Substitutions in a nanobody against a cyanobacterial SnoaL-like protein

The target is a SnoaL-like domain-containing protein from Cyanophyceae.

Target sequence: MDPSPLFVTPETKQETILDIAKRLIAAVEANNIEEYITYFAPDGAYKIANNPPIIGPQAIKDFALPIMGMFSKVSHDVHNMWQVDDNTVTVELDVTYFRKDGKVFKFPCLNIIRFQGNKVQEYQAFLDANPAFS

Starting nanobody, numbered sequentially along the chain: EVQLVESGGGVVQPGGSLRLSCVASRITYRLEMMAWYRQTPGNQRDWLATIFLGGLTSYADSVKGRFTVSRDNAKNTVYLQMNSLRPEDTALYYCRDMLRGYWGQGTLVTVSS

Every structure and effect on binding described here was computed, not measured.

The first step, Arg96 to Leu in the nanobody's CDR3, was neutral in the calculation. Arginine had formed a salt bridge with target Asp62, which leucine only grazed. Framework Tyr37 gained a hydrogen bond to the Asp62 backbone, perhaps offsetting the loss. The starting design remained the parent.

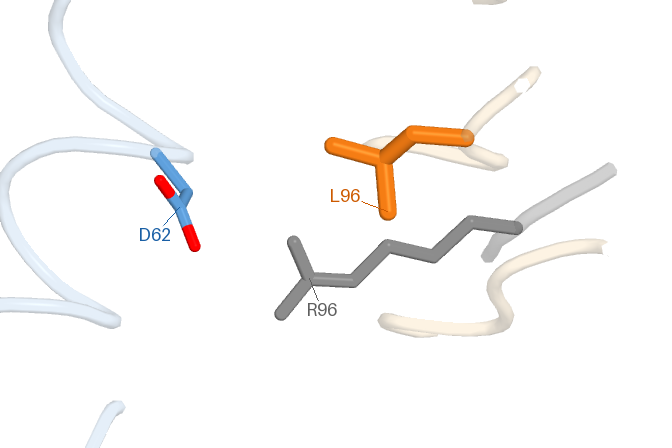
Arg96 to Leu beside target Asp62, with the old side chain gray, the new one orange and target residues blue. In every panel, a dashed line is a polar contact in that particular model; the description keeps to bonds found in a majority of the models.

Thr50 to Gln, in CDR2, was strongly disfavored by the calculation. Threonine had rested against Pro66 on a target helix, and with glutamine no reliable complex was predicted. A longer polar side chain may not fit against that proline ring.

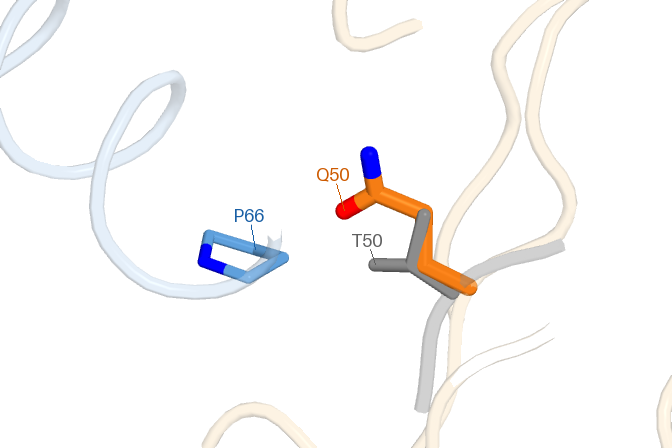
Thr50 to Gln near target Pro66.

Changing Leu31 to Ser in CDR1 made no real difference to the calculation and was not kept. Neither side chain held a steady contact with the target, which probably explains the tolerance.

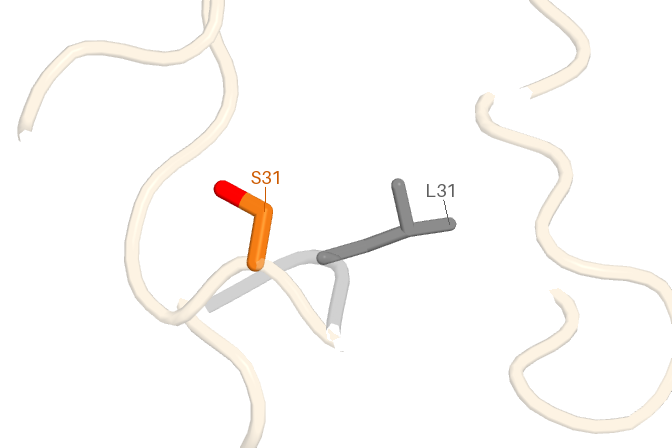
Leu31 to Ser, with no target residue close enough to draw.

The calculation strongly disfavored Gly54 to Ala in CDR2. Glycine had lain at the fringe of target Phe133 and Ser134, and adding a methyl group left no dependable binding pose. The loop may need a backbone shape that glycine adopts more easily.

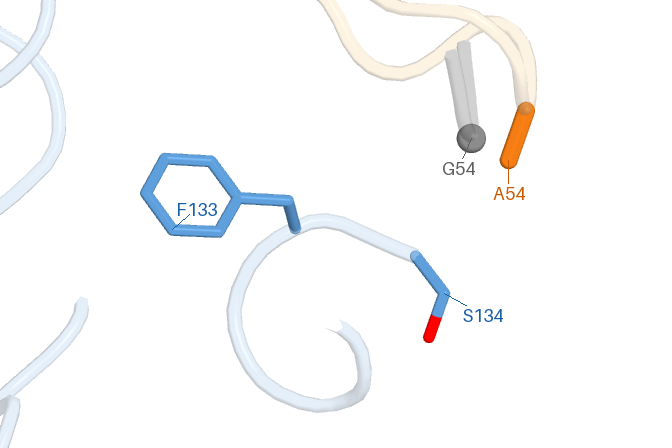
Gly54 to Ala near target Phe133 and Ser134.

Next door, Gly55 to Trp was heavily disfavored too. This glycine had only brushed target Phe133, and again the complex could not be modelled with confidence. Either the bulky indole or the loss of glycine's flexibility could have been responsible.

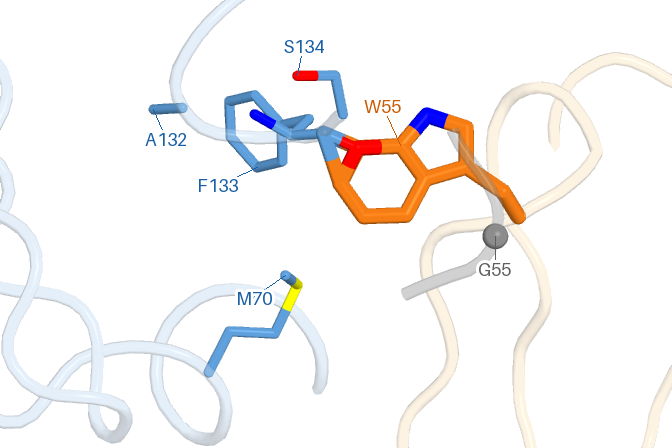
Gly55 to Trp near target Met70, Ala132, Phe133 and Ser134.

Thr50 to Ala was strongly favored and became the parent. Alanine still touched target Pro66, while nanobody Tyr37 gained a hydrogen bond to the Asp62 backbone and Trp47 reached Leu65. The Arg96 salt bridge disappeared. Those gains had also appeared in the neutral first step, so they were probably not the whole explanation. Given the glutamine result, a small side chain likely let the helix settle more comfortably against the nanobody.

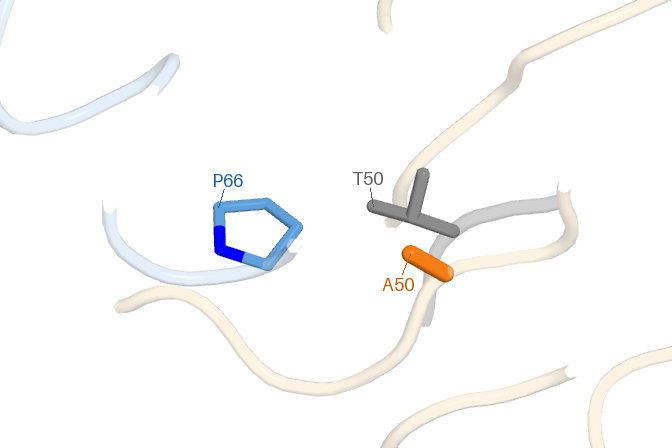
Thr50 to Ala beside target Pro66.

Ser58 to Asn, in CDR2, was disfavored by the calculation. Asparagine preserved serine's hydrogen bond to the target Pro66 backbone and its contact with Gly69, and also reached Met70. However, nanobody Ala50 came away from Pro66, suggesting that the larger residue disturbed the close fit.

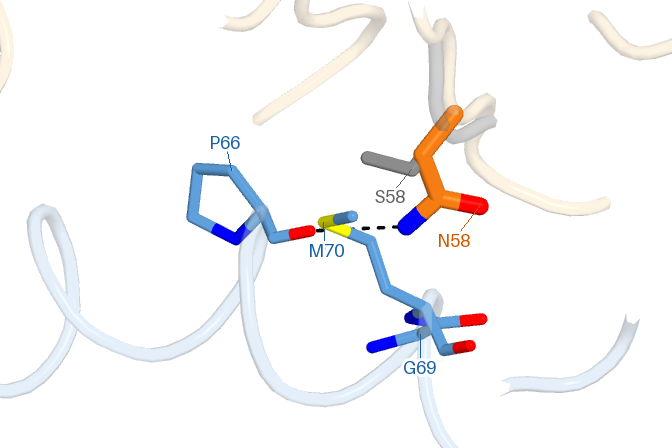
Ser58 to Asn with target Pro66, Gly69 and Met70.

The next step combined Met98 to Leu and Leu99 to Phe in CDR3, and the calculation favored the pair. Leu98 kept methionine's contacts with target Pro66 and Ile67 and added Phe63. Where Leu99 had skimmed target Asn51 and Pro52, Phe99 lay against Asn51, Phe63, Ile67 and Phe133. Better filling of this largely hydrophobic patch was a plausible reason, though neither substitution was tested alone. Both were carried forward.

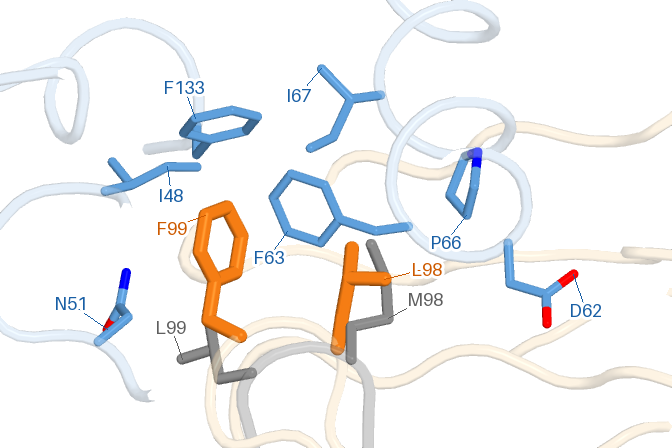
Met98 to Leu and Leu99 to Phe among target Asn51, Phe63, Pro66, Ile67 and Phe133.

Enlarging Phe99 to Trp was disfavored. Tryptophan retained target Asn51 and Phe63 and reached Ile48, but gave up Ile67 and Phe133. Neighboring Leu98 also lost its hold on target Phe63 and Ile67, so the larger ring apparently disrupted the packing of both residues.

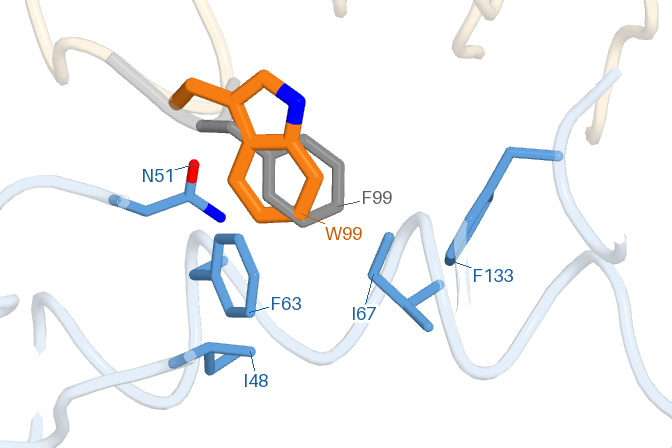
Phe99 to Trp with target Ile48, Asn51, Phe63, Ile67 and Phe133.

The calculation disfavored Arg100 to Ser in CDR3. Both residues made only glancing contact with target Pro52, so direct interactions explained little. Nanobody Leu98 again lost target Phe63 and Ile67, hinting that arginine helped position the loop.

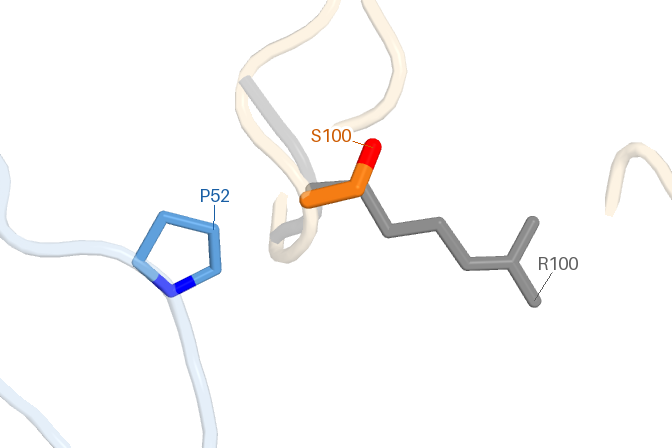
Arg100 to Ser near target Pro52.

Phe52 to Ile together with Leu56 to Met, both in CDR2, was strongly disfavored. Ile52 kept phenylalanine's contacts with target Met70 and Phe133 but not Pro66 or Ile67. Met56 added target Phe71 and Phe133 to leucine's Met70 and Arg99. The backbone hydrogen bond between nanobody Gly54 and target Phe133 was lost. This step alone could not assign the damage to either substitution.

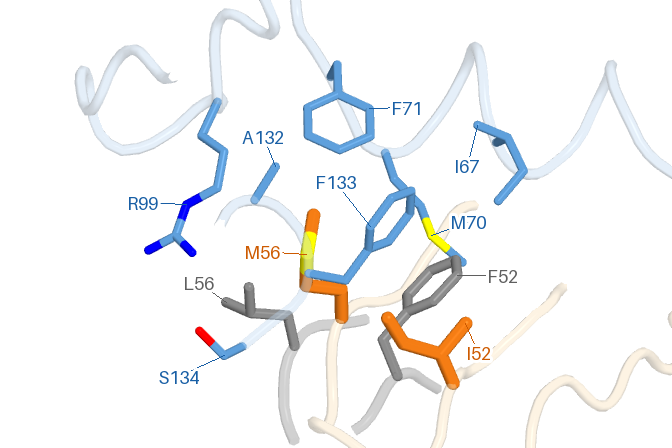
Phe52 to Ile and Leu56 to Met with target Ile67, Met70, Phe71, Arg99 and Phe133.

Phe52 to Ile on its own was favored, giving a new parent. Isoleucine sat against target Met70, Arg99 and Phe133, while nanobody Met33 moved onto Pro66, Ile67 and Met70, apparently using space the ring had vacated. Nanobody Phe99 lost some packing with Asn51. The Gly54 hydrogen bond was lost here too, so that loss hardly explained the previous result. The comparison implicated Met56, at least alongside Ile52, despite its wider reach.

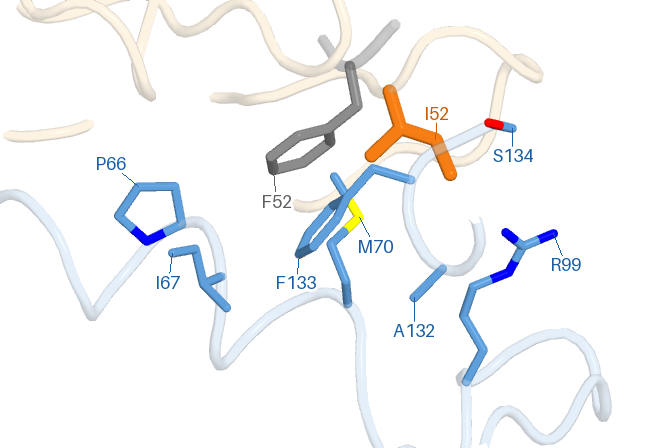
Phe52 to Ile with target Pro66, Ile67, Met70, Arg99 and Phe133.

Ile51 to Trp, in CDR2, was strongly disfavored by the calculation. Either residue scarcely reached target Met70, but the surroundings suffered: Met33 lost target Pro66, Ile52 lost target Arg99, and Leu53 lost a backbone hydrogen bond to target Phe133. Ile51 probably supported the loop from within, where an indole was too large.

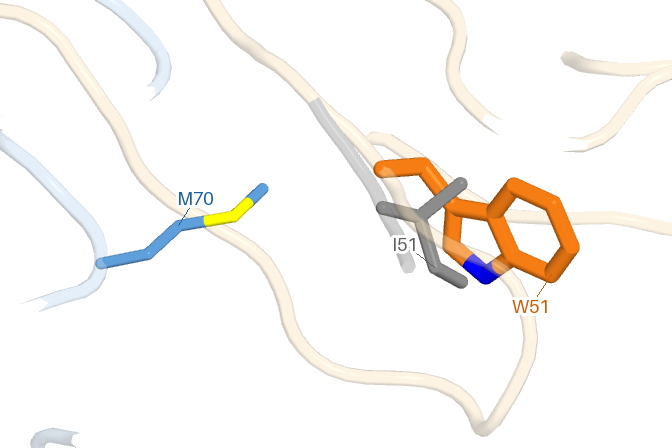
Ile51 to Trp near target Met70.

The calculation heavily disfavored Arg100 to Tyr. Tyrosine made firmer contact with target Pro52, but the nanobody shifted on the target. Its Met33 traded Met70 and Phe133 for Phe63, Leu56 reached Phe71 and Phe133, and Tyr37 lost its hydrogen bond to Asp62. As with serine, replacing this arginine seemed to unsettle contacts elsewhere.

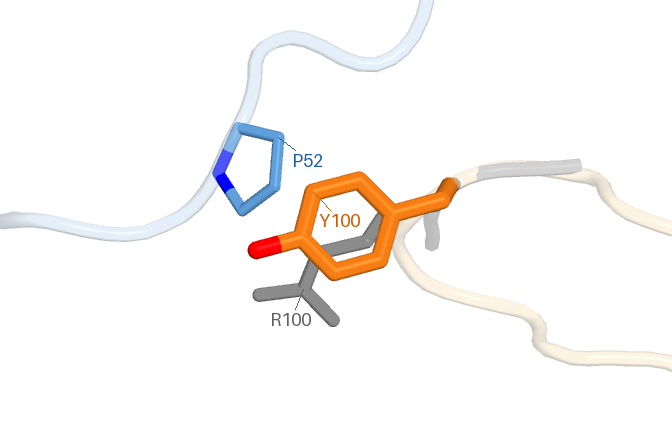
Arg100 to Tyr near target Pro52, with the old nanobody laid onto the new pose.

Pairing Ala50 to Thr with Leu98 to Phe was strongly disfavored. Thr50 touched target Met70 instead of Pro66, while Phe98 met the same Phe63, Pro66 and Ile67 as leucine. The Tyr37 hydrogen bond went, as did the contacts of Met33 with target Met70 and framework Gln44 with target Gln58. Added bulk may have pushed the helix away. That would fit the earlier preference for alanine, but the two effects were not separated.

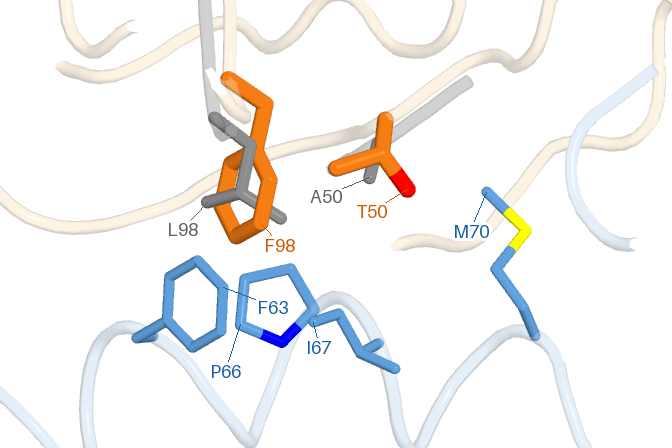
Ala50 to Thr and Leu98 to Phe with target Phe63, Pro66, Ile67 and Met70.

Ile51 to Phe was also strongly disfavored. Phenylalanine lost isoleucine's faint contact with target Met70, and the binding pose moved. Nanobody Leu53 and Leu56 gained packing against target Phe133, but Met33 left Pro66, Met70 and Phe133 for Phe63. Like tryptophan, this ring probably distorted the support beneath CDR2.

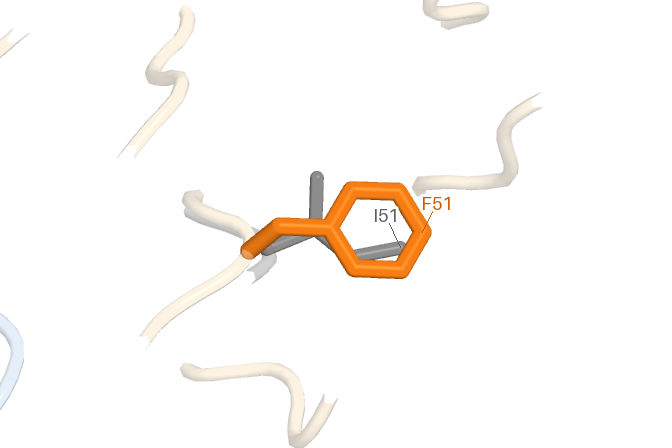
Ile51 to Phe, with the old nanobody laid onto the new pose and no target residue close enough to draw.

Shortening Ile52 to Val was disfavored by the calculation. Valine held target Met70 and Phe133 but no longer reached Arg99. Nanobody Met33 lost Pro66 and Ile67, and the Leu53 backbone hydrogen bond disappeared. Isoleucine seemed to be the right size here, between an oversized phenylalanine and an undersized valine.

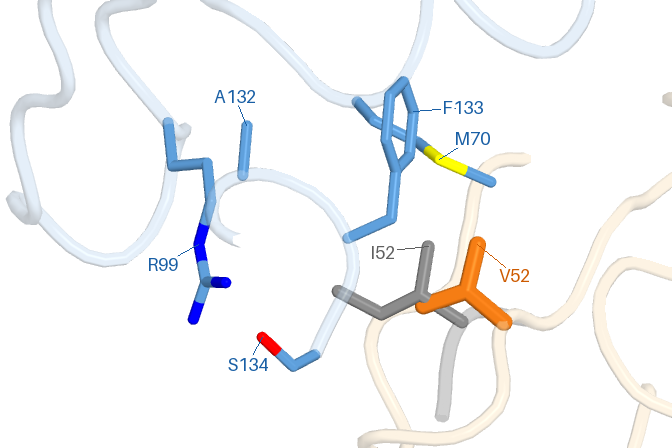
Ile52 to Val with target Met70, Arg99 and Phe133.

The calculation disfavored Leu98 to Tyr. Tyrosine kept leucine's contacts and added a hydrogen bond to the target Phe63 backbone. Nanobody Glu32 reached target Asn130, and Gly54 regained its bond to Phe133. Yet the same Met33, Tyr37 and Gln44 interactions vanished as in the variant containing Phe98, suggesting that an aromatic ring here displaced the rest of the interface.

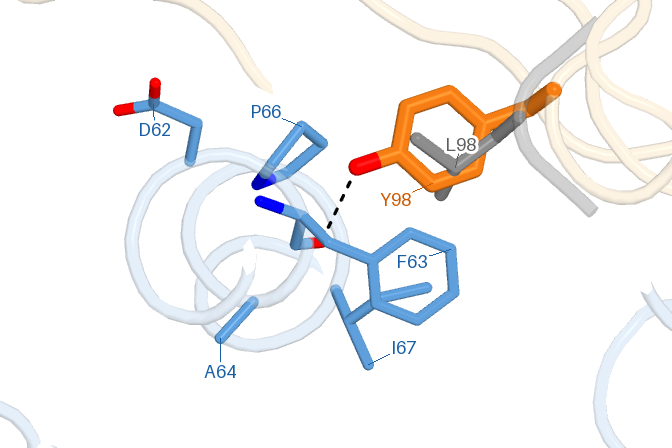
Leu98 to Tyr with target Asp62, Phe63, Pro66 and Ile67.

The best design overall carried Thr50 to Ala, Phe52 to Ile, Met98 to Leu and Leu99 to Phe. The calculation strongly favored it over the start, and its interface was predicted with confidence.

Final sequence: EVQLVESGGGVVQPGGSLRLSCVASRITYRLEMMAWYRQTPGNQRDWLAAIILGGLTSYADSVKGRFTVSRDNAKNTVYLQMNSLRPEDTALYYCRDLFRGYWGQGTLVTVSS

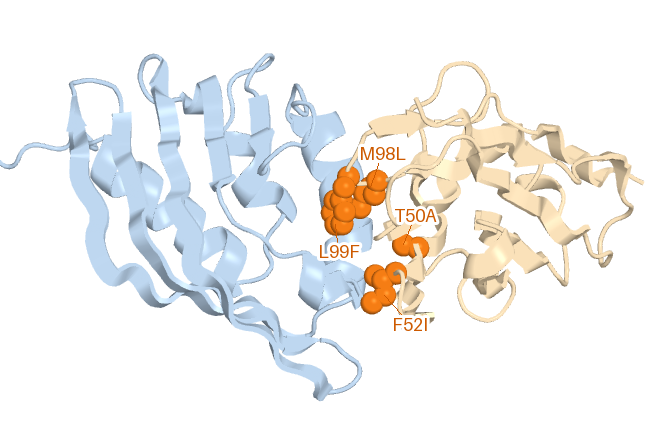
The final complex, with the target pale blue, the nanobody pale orange and side chains differing from the start as orange spheres.

The predictions favored closely fitted hydrophobic side chains over target Phe63, Pro66, Ile67, Met70 and Phe133. On the nanobody, that meant small Ala50 against Pro66, branched Ile52 with room beside it for Met33, aliphatic Leu98 on the helix, and aromatic Phe99 spanning Phe63, Ile67 and Phe133. Leu56 and Trp47 extended the packing. The modelled hydrogen bonds ran from Tyr37, Ser58 and the Leu53 backbone to the backbone of target Asp62, Pro66 and Phe133, respectively, and from the Phe99 backbone to target Asn51. The Arg96 salt bridge appeared dispensable.

The predictions also favored keeping nanobody Ile51, Gly54, Gly55 and Arg100, although they made little direct contact. They ran against extra bulk at positions 50 and 58, aromatic rings at 51 and 98, valine at 52, methionine at 56 alongside Ile52, and tryptophan at 99. A new contact was generally not favored when it came at the expense of the surrounding fit.